# Substitutions in a nanobody against a trigger factor domain protein

The target is the trigger factor C-terminal domain-containing protein from Candidatus Saccharibacteria.

Target sequence: MVEDETRTVSAGAQTASFEEPDLTGLTQDQLIDLFVNNLVEEKGQNISETEKQQIADDLKDAVMTEILMSLPDYLVNKINDSFENGTASEEMIESVVEESGIDASKIAEKVMIKFRDDYLNNKEEM

Starting nanobody, numbered sequentially along the chain: EVQLVESGGGLVQPGRSLTLSCAASGFIVILYAMGWYRQAPGKQRELVALIRRARTNYADSVKGRFTISRDNAKNSIYLQMNSLRPEDTALYYCAKSEEPDSSPDDVEFDYWGQGTQVTVSS

This is the structural model for those sequences.
């Protein structure tokens, strides 16, 4: 008997009744990780977990870059000032983005769609 | 005003490690390609490591020994240098790309700090 496969399936065979993952509870980083997993699977590439994580990290930084490049100058200056006086933090930067009124989720979606198209067409990332 | 301030250099014995730091002001480092250059006496300046977003590139002479990283909250980049050799002796410069979001293949660096000296000697 294929005991190991049966064991993994028996707990997960209850997954015929398992709940679909609640994507609304995932952080943006977790959503990007899932997106990259699905994208790699769609392209059919067999790459290492390390290579997949590198792709995910590049996408996370690309999203952050695009969001920050969308800020009006006075808010960029606020971030620059915070670096000068040592008060910068991820929380402070997030609050500046919030103050801007920019729809960061919409920007992330656009960046991820473009990234997907480039990846599936074997284009180099920037 | 754009400033790059390197630190962490010093005199170390072969086989030891150092961490270089580069604190940036006047711009946001994640928006640019950032790099470490070095210049030894009598040699040409060479790119040692480059970081753009999460992607990194290294000179062949340092691969596996040096690691570049970025801390976005501190607006800084670092160079972890392991297994140091006498030929790593050089003045190390932090550099900023001219254009935001530059491709690694097209990076043109237009701003450098004053550098920090690394000396690897018995």
């Amino acid at each position: 008997m294929v005991e190991d496969e049966t064991r993994t399936v028996s707990a997960g065979a209850q997954t015929a009744s398992f709940e679909e993952p609640d994507l609304t509870g995932l952080t943006q980083d977790q959503l990007i990780d899932l997106f990259v997993n699905n994208l790699v699977e769609e392209k059919g590439q067999n790459i290492s977990e390390t290579e997949k994580q590198q792709i995910a990290d590049d996408l996370k930084d690309a999203v952050m870059t695009e969001i920050l490049m969308s800020l009006p100058d006075y808010l960029v200056n606020k971030i620059n000032d915070s670096f000068e006086n040592g008060t910068a933090s991820e929380e402070m930067i997030e609050s500046v983005v919030e103050e801007s009124g920019i729809d960061a989720s919409k920007i992330a979606e656009k960046v991820m769609i473009k990234f997907r198209d480039d990846y599936l067409n074997n284009k180099e990332e920037m | 005003e754009v400033q790059l301030v390197e630190s962490g250099g010093g005199l170390v014995q072969p086989g030891r490690s150092l961490t270089l730091s580069c604190a940036a002001s006047g711009f946001i480092v994640i928006l640019y390609a950032m790099g470490w250059y070095r210049q030894a006496p009598g040699k040409q300046r060479e790119l040692v490591a480059l970081i753009r977003r999460a992607r990194t590139n290294y000179a062949d002479s340092v691969k596996g020994r040096f690691t570049i990283s970025r801390d976005n909250a501190k607006n800084s980049i670092y160079l972890q240098m392991n297994s140091l050799r006498p030929e790593d002796t050089a003045l190390y410069y932090c550099a900023k790309s001219e254009e935001p979001d530059s491709s690694p293949d097209d990076v043109e660096f237009d701003y450098w700090g004053q550098g920090t000296q690394v000396t690897v000697s018995s």

All structures and binding outcomes here are computed rather than measured.

## Step 1: R53Y and P100M

The nanobody's R53, in CDR2, lies against target D61 and A62, while P100 in CDR3 grazes target M69. With tyrosine and methionine in their places, predicted affinity decreases sharply, and the model cannot place the nanobody reliably. Losing a positive charge beside an aspartate is a plausible cause, though either substitution could be responsible.

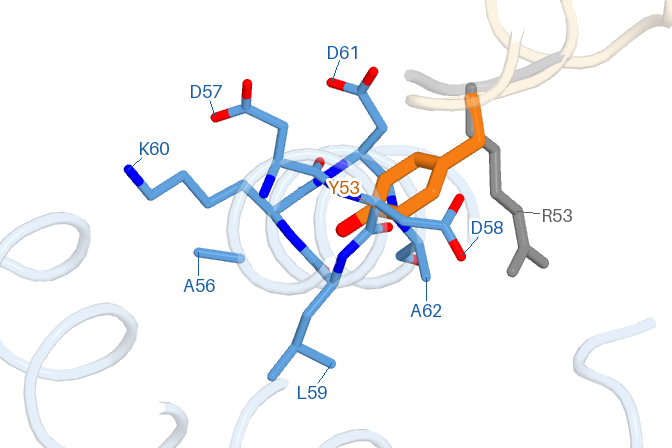
R53Y overlaid on the earlier pose near target D58, D61 and A62, with the old side chain gray, the new one orange and target residues blue. These views use one predicted model apiece and draw its polar contacts as dashes; the discussion ignores those that don't recur across predictions.

## Step 2: A54N and D101M

In CDR2, A54 rests on target D57 and D58, and its backbone hydrogen-bonds to target Q54 and D61. D101 in CDR3 just reaches target T65. This variant is expected to be a weaker binder than the start.

N54 still meets target D58 but loses the backbone bonds. New packing of M101 against target T65, and of nanobody S25 against target E84, apparently does not compensate. Asparagine may be too large to let the loop sit close to the helix.

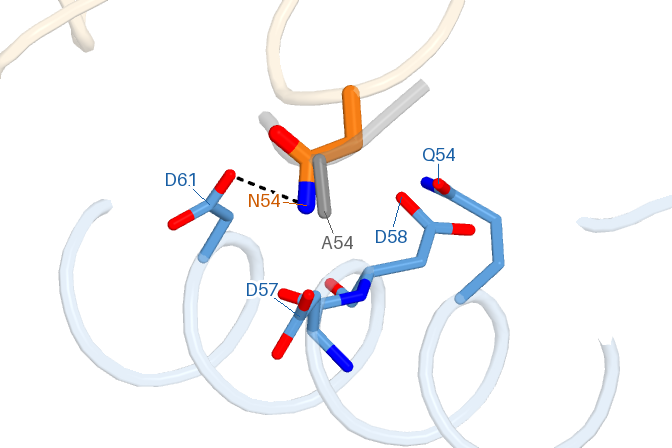
A54N beside target Q54, D57, D58 and D61.

## Step 3: P100L and D101G

These CDR3 neighbors make only glancing contact, P100 with target M69 and D101 with target T65. Replacing both leaves the nanobody much less likely to bind, by the model, and no convincing complex forms. Such light contacts hardly explain the loss, but removing a proline while adding a glycine could loosen the loop.

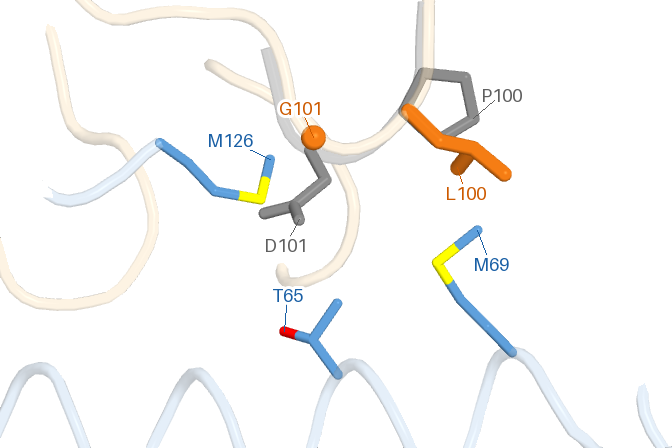
P100L and D101G on the earlier pose, with target T65, M69 and M126.

## Step 4: S102G and V107T

Further along CDR3, neither S102 nor V107 has a lasting contact with the target. Predicted affinity increases, and both substitutions carry forward in the best design so far.

The new residues also stay off the target, but the backbone of nanobody A54 gains a hydrogen bond to target D58. The benefit may be indirect, through loop shape, and cannot be assigned to either substitution.

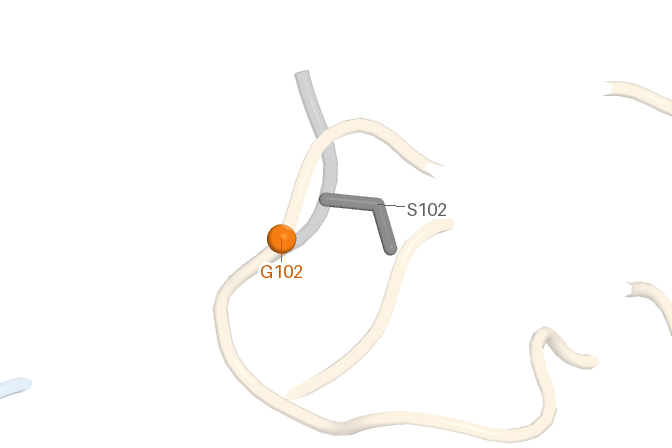
S102G, with no target residue near enough to show.

## Step 5: F27Q and R55W

F27 in CDR1 brushes target N80, and R55 in CDR2 lies against target D58, forming a salt bridge. The variant is expected to be a far weaker binder than the best design so far, with no dependable binding geometry. Tryptophan cannot replace the charge pair, which seems a greater loss than the light F27 contact.

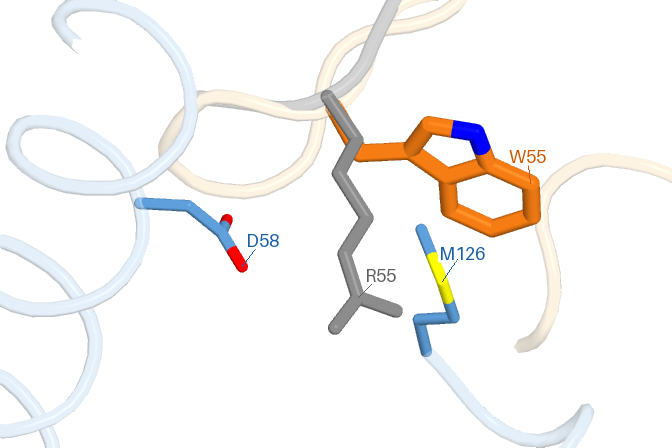
R55W superimposed on the earlier pose, near target D58 and M126.

## Step 6: I30P and T107D

I30 in CDR1 sits against target D61 and M64, while the nanobody's T107 has no regular partner. Predicted affinity falls steeply, and the placement becomes uncertain. Proline may distort CDR1, and an added aspartate may be unwelcome near so acidic a target.

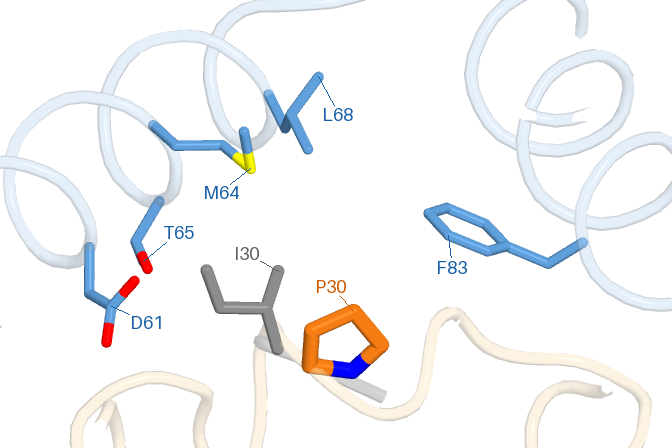
I30P among target D61, M64, T65, L68 and F83.

## Step 7: G26P and R55M

The backbone of G26 in CDR1 hydrogen-bonds to target N80, and R55 pairs with target D58. By the model, the substituted nanobody is much less likely to bind, and it finds no clear orientation. Methionine has much of arginine's reach but no charge, while proline restricts the backbone and removes its amide hydrogen, so both interactions could suffer.

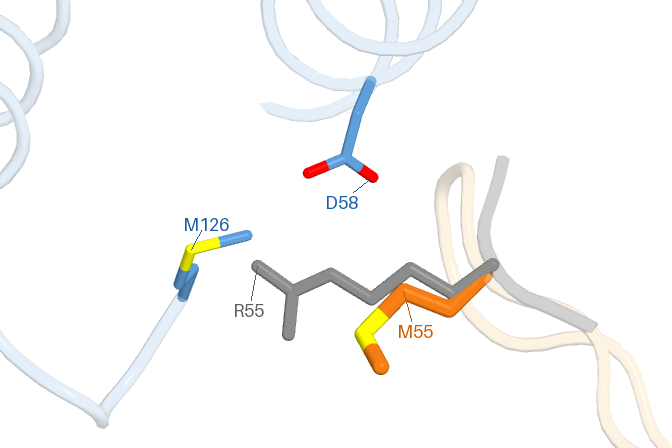
R55M placed on the earlier pose, beside target D58 and M126.

## Step 8: G26Y and L31Q

Both substitutions fall in CDR1, where G26 bonds to target N80 and L31 contacts target T65 and M69. The result is a large decrease in predicted affinity, with no trustworthy complex to inspect. Glutamine brings a polar amide to a mostly nonpolar patch, and tyrosine may not suit a backbone conformation that glycine allows.

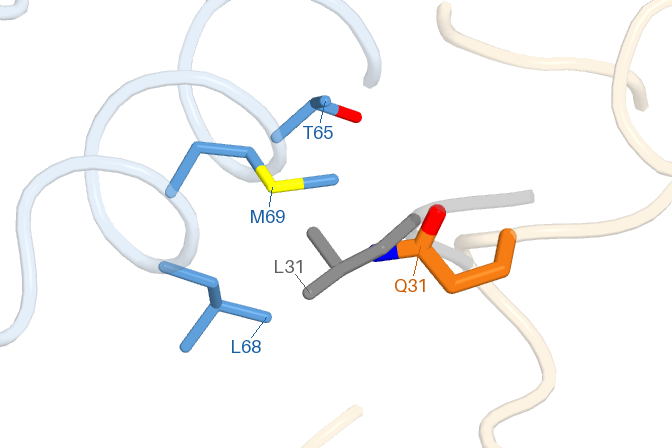
L31Q facing target T65, L68 and M69.

## Step 9: A54K and R55F

The nanobody's A54 backbone now bonds to target Q54, D58 and D61, next to the R55 salt bridge. With lysine and phenylalanine here, a much weaker binder is expected, and the model settles on no arrangement. A positive charge at 54 does not rescue the variant, perhaps because lysine crowds the helix.

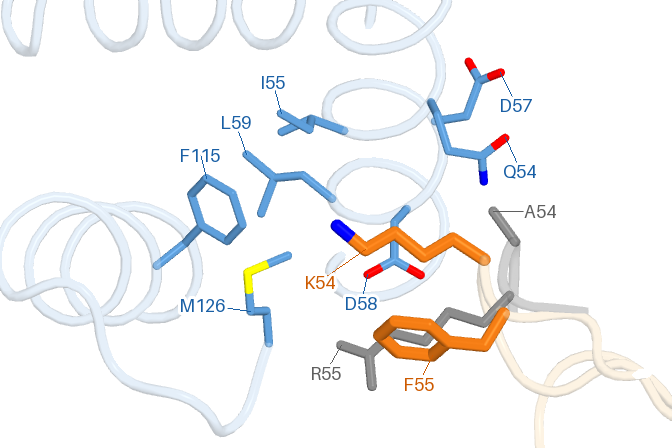
A54K and R55F on the earlier pose, around target Q54, D57 and D58.

## Step 10: I30L and E98V

The nanobody's I30 touches target D61 and M64, whereas E98 in CDR3 makes no persistent contact. This variant is more likely to bind, by the model, and becomes the best design so far, keeping both substitutions.

L30 has the same partners as before, and V98 stays out of the interface. Leucine may fit the helix better, or removing a negative charge may ease repulsion from the acidic target. The contacts do not decide between these explanations.

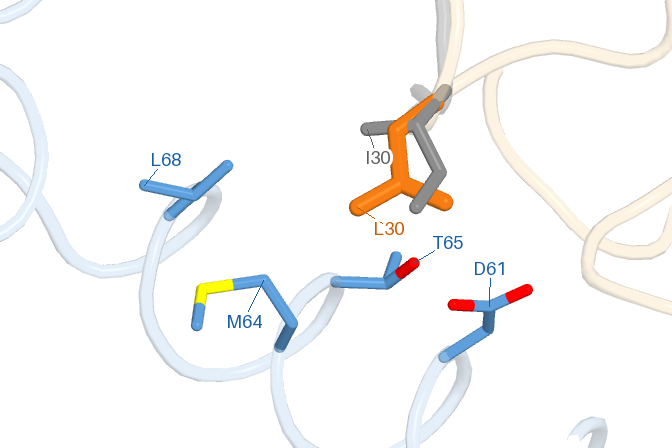
I30L against target D61, M64, T65 and L68.

## Step 11: I28V and L31F

In CDR1, I28 leans on target I79, and L31 nestles among target T65, L68 and M69. Predicted affinity decreases greatly, leaving no well-defined complex. Both replacements are hydrophobic, so shape probably matters: valine may fall short, or phenylalanine may be too bulky.

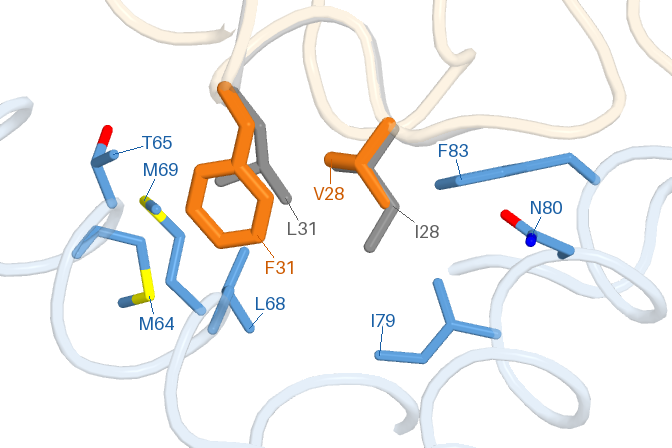
I28V and L31F overlaid on the earlier pose, with target T65, L68, M69 and I79.

## Step 12: R53F and R55V

Here both CDR2 residues become nonpolar. R53 contacts target D61, A62 and M126, and R55 pairs with target D58. The model makes binding far less likely and offers no reliable structure. Neither replacement can complement the helix's aspartates, which is the likely difficulty.

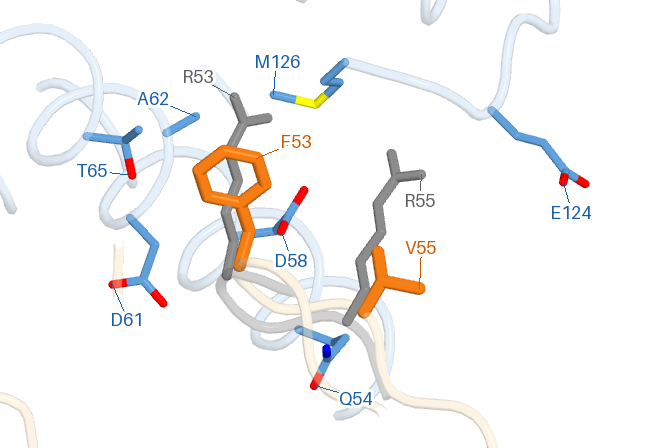
R53F and R55V on the earlier pose, near target D58, D61, A62 and M126.

## Step 13: R53L and D101G

This step leaves nanobody R55 intact but replaces R53, beside target D61, A62 and M126, and D101, which now rests on target T65. A much weaker binder is expected, and its position is unresolved. Leucine may fail for lack of charge, although D101G, shared with step 3, could also contribute.

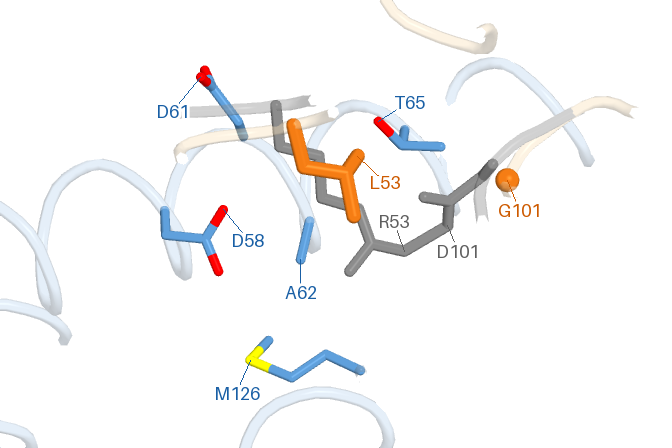
R53L and D101G set on the earlier pose, by target D61, A62, T65 and M126.

## Step 14: A54R and R55L

These substitutions effectively shift an arginine back one place, from the salt bridge with target D58 to the spot where A54 hugs the helix. Predicted affinity drops heavily, and no credible complex emerges. Net charge is unchanged, suggesting that the arginine's location, the small size of residue 54, or both are important.

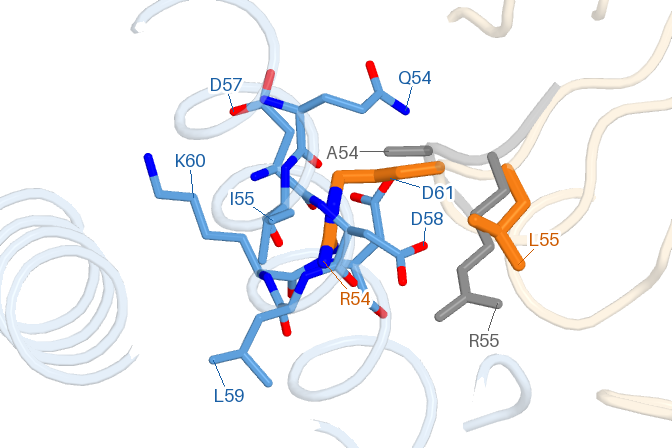
A54R and R55L on the earlier pose, beside target Q54, D57, D58 and D61.

## Step 15: F27H and R52Y

The nanobody's F27 skims target N80 and F83, and R52 in CDR2 lightly touches target D58, E125 and M126. The variant is much less likely to bind, by the model.

H27 still grazes target N80, but Y52 has no stable partner. Nanobody R53 moves from target D61 and A62 to T65, and A54 leaves target D57. Contacts appear between L30 and target T65, and between framework N72 and target D61, the latter a hydrogen bond. R52 may help align CDR2 through attraction to nearby acids, though a role for F27H cannot be excluded.

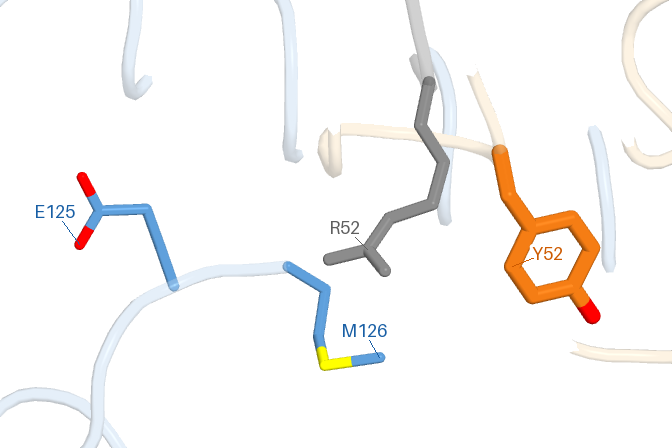
R52Y near target E125 and M126.

## Step 16: V98K and D105S

Neither V98 nor D105 in CDR3 consistently touches the target. Predicted affinity is essentially unchanged, so these substitutions are not kept.

K98 and S105 remain outside the interface. Nanobody R55 gains a salt bridge to target E125, while D101 loses contact with target T65. Extra positive charge away from the interface seems insufficient to help.

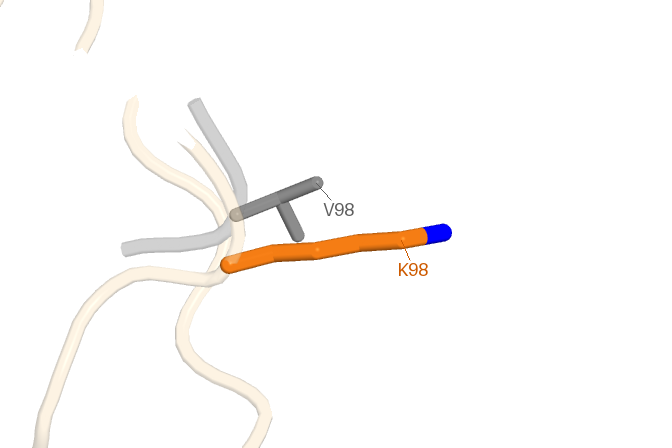
V98K, with no target residue close enough to draw.

## Step 17: I28E and R55L

The nanobody's I28 makes a hydrophobic contact with target I79, and R55 supplies the salt bridge to target D58. With both replaced, the design is expected to be a far weaker binder, and the model cannot seat it with confidence. A carboxylate probably suits the nonpolar patch poorly, and leucine cannot pair with aspartate.

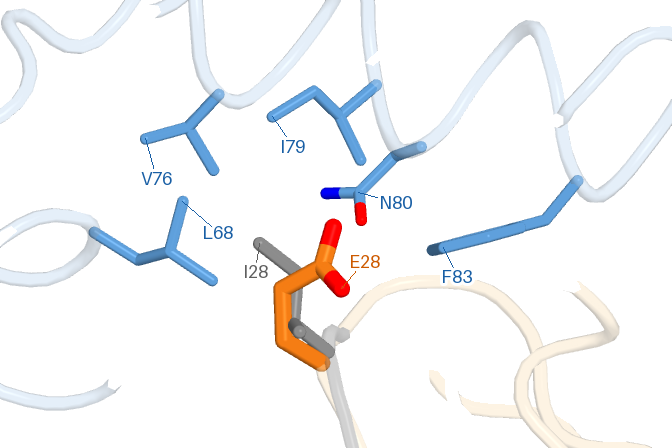
I28E overlaid on the earlier pose, among target V76, I79, N80 and F83.

## The final design and what the target wants

The best design overall comes from step 10 and carries I30L, E98V, S102G and V107T. Its predicted affinity is much higher than the start's, and its interface is modelled with confidence.

Final sequence: EVQLVESGGGLVQPGRSLTLSCAASGFIVLLYAMGWYRQAPGKQRELVALIRRARTNYADSVKGRFTISRDNAKNSIYLQMNSLRPEDTALYYCAKSVEPDGSPDDTEFDYWGQGTQVTVSS

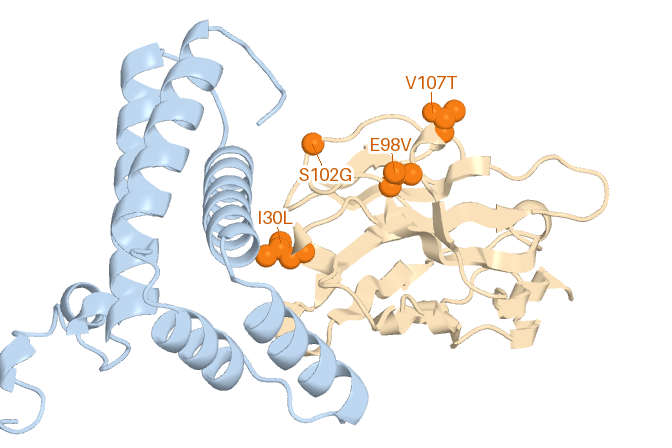
The final complex, with the target pale blue, the nanobody pale orange and the substituted side chains as orange spheres.

The predictions favor positive side chains placed directly against the target's acidic helix: nanobody R55 at target D58, R53 and framework R70 at target D61, and probably R52 nearby. They also favor a small residue at 54, whose backbone can reach target Q54, D58 and D61.

In CDR1 they favor aliphatic side chains, with I28 on target I79, L30 on target D61 and M64, and L31 on target T65, L68 and M69. Around this core, nanobody P100 and D101 meet target M69 and T65, while framework S25, A73 and N75 meet target E84, S89 and F83, respectively.

Because substitutions come in pairs, individual preferences remain inferences. Taken together, the predictions argue against neutralizing the CDR2 arginines, enlarging residue 54, or putting proline, polar groups or extra bulk into the CDR1 contacts. They leave the most room for change at CDR3 positions that do not touch the target.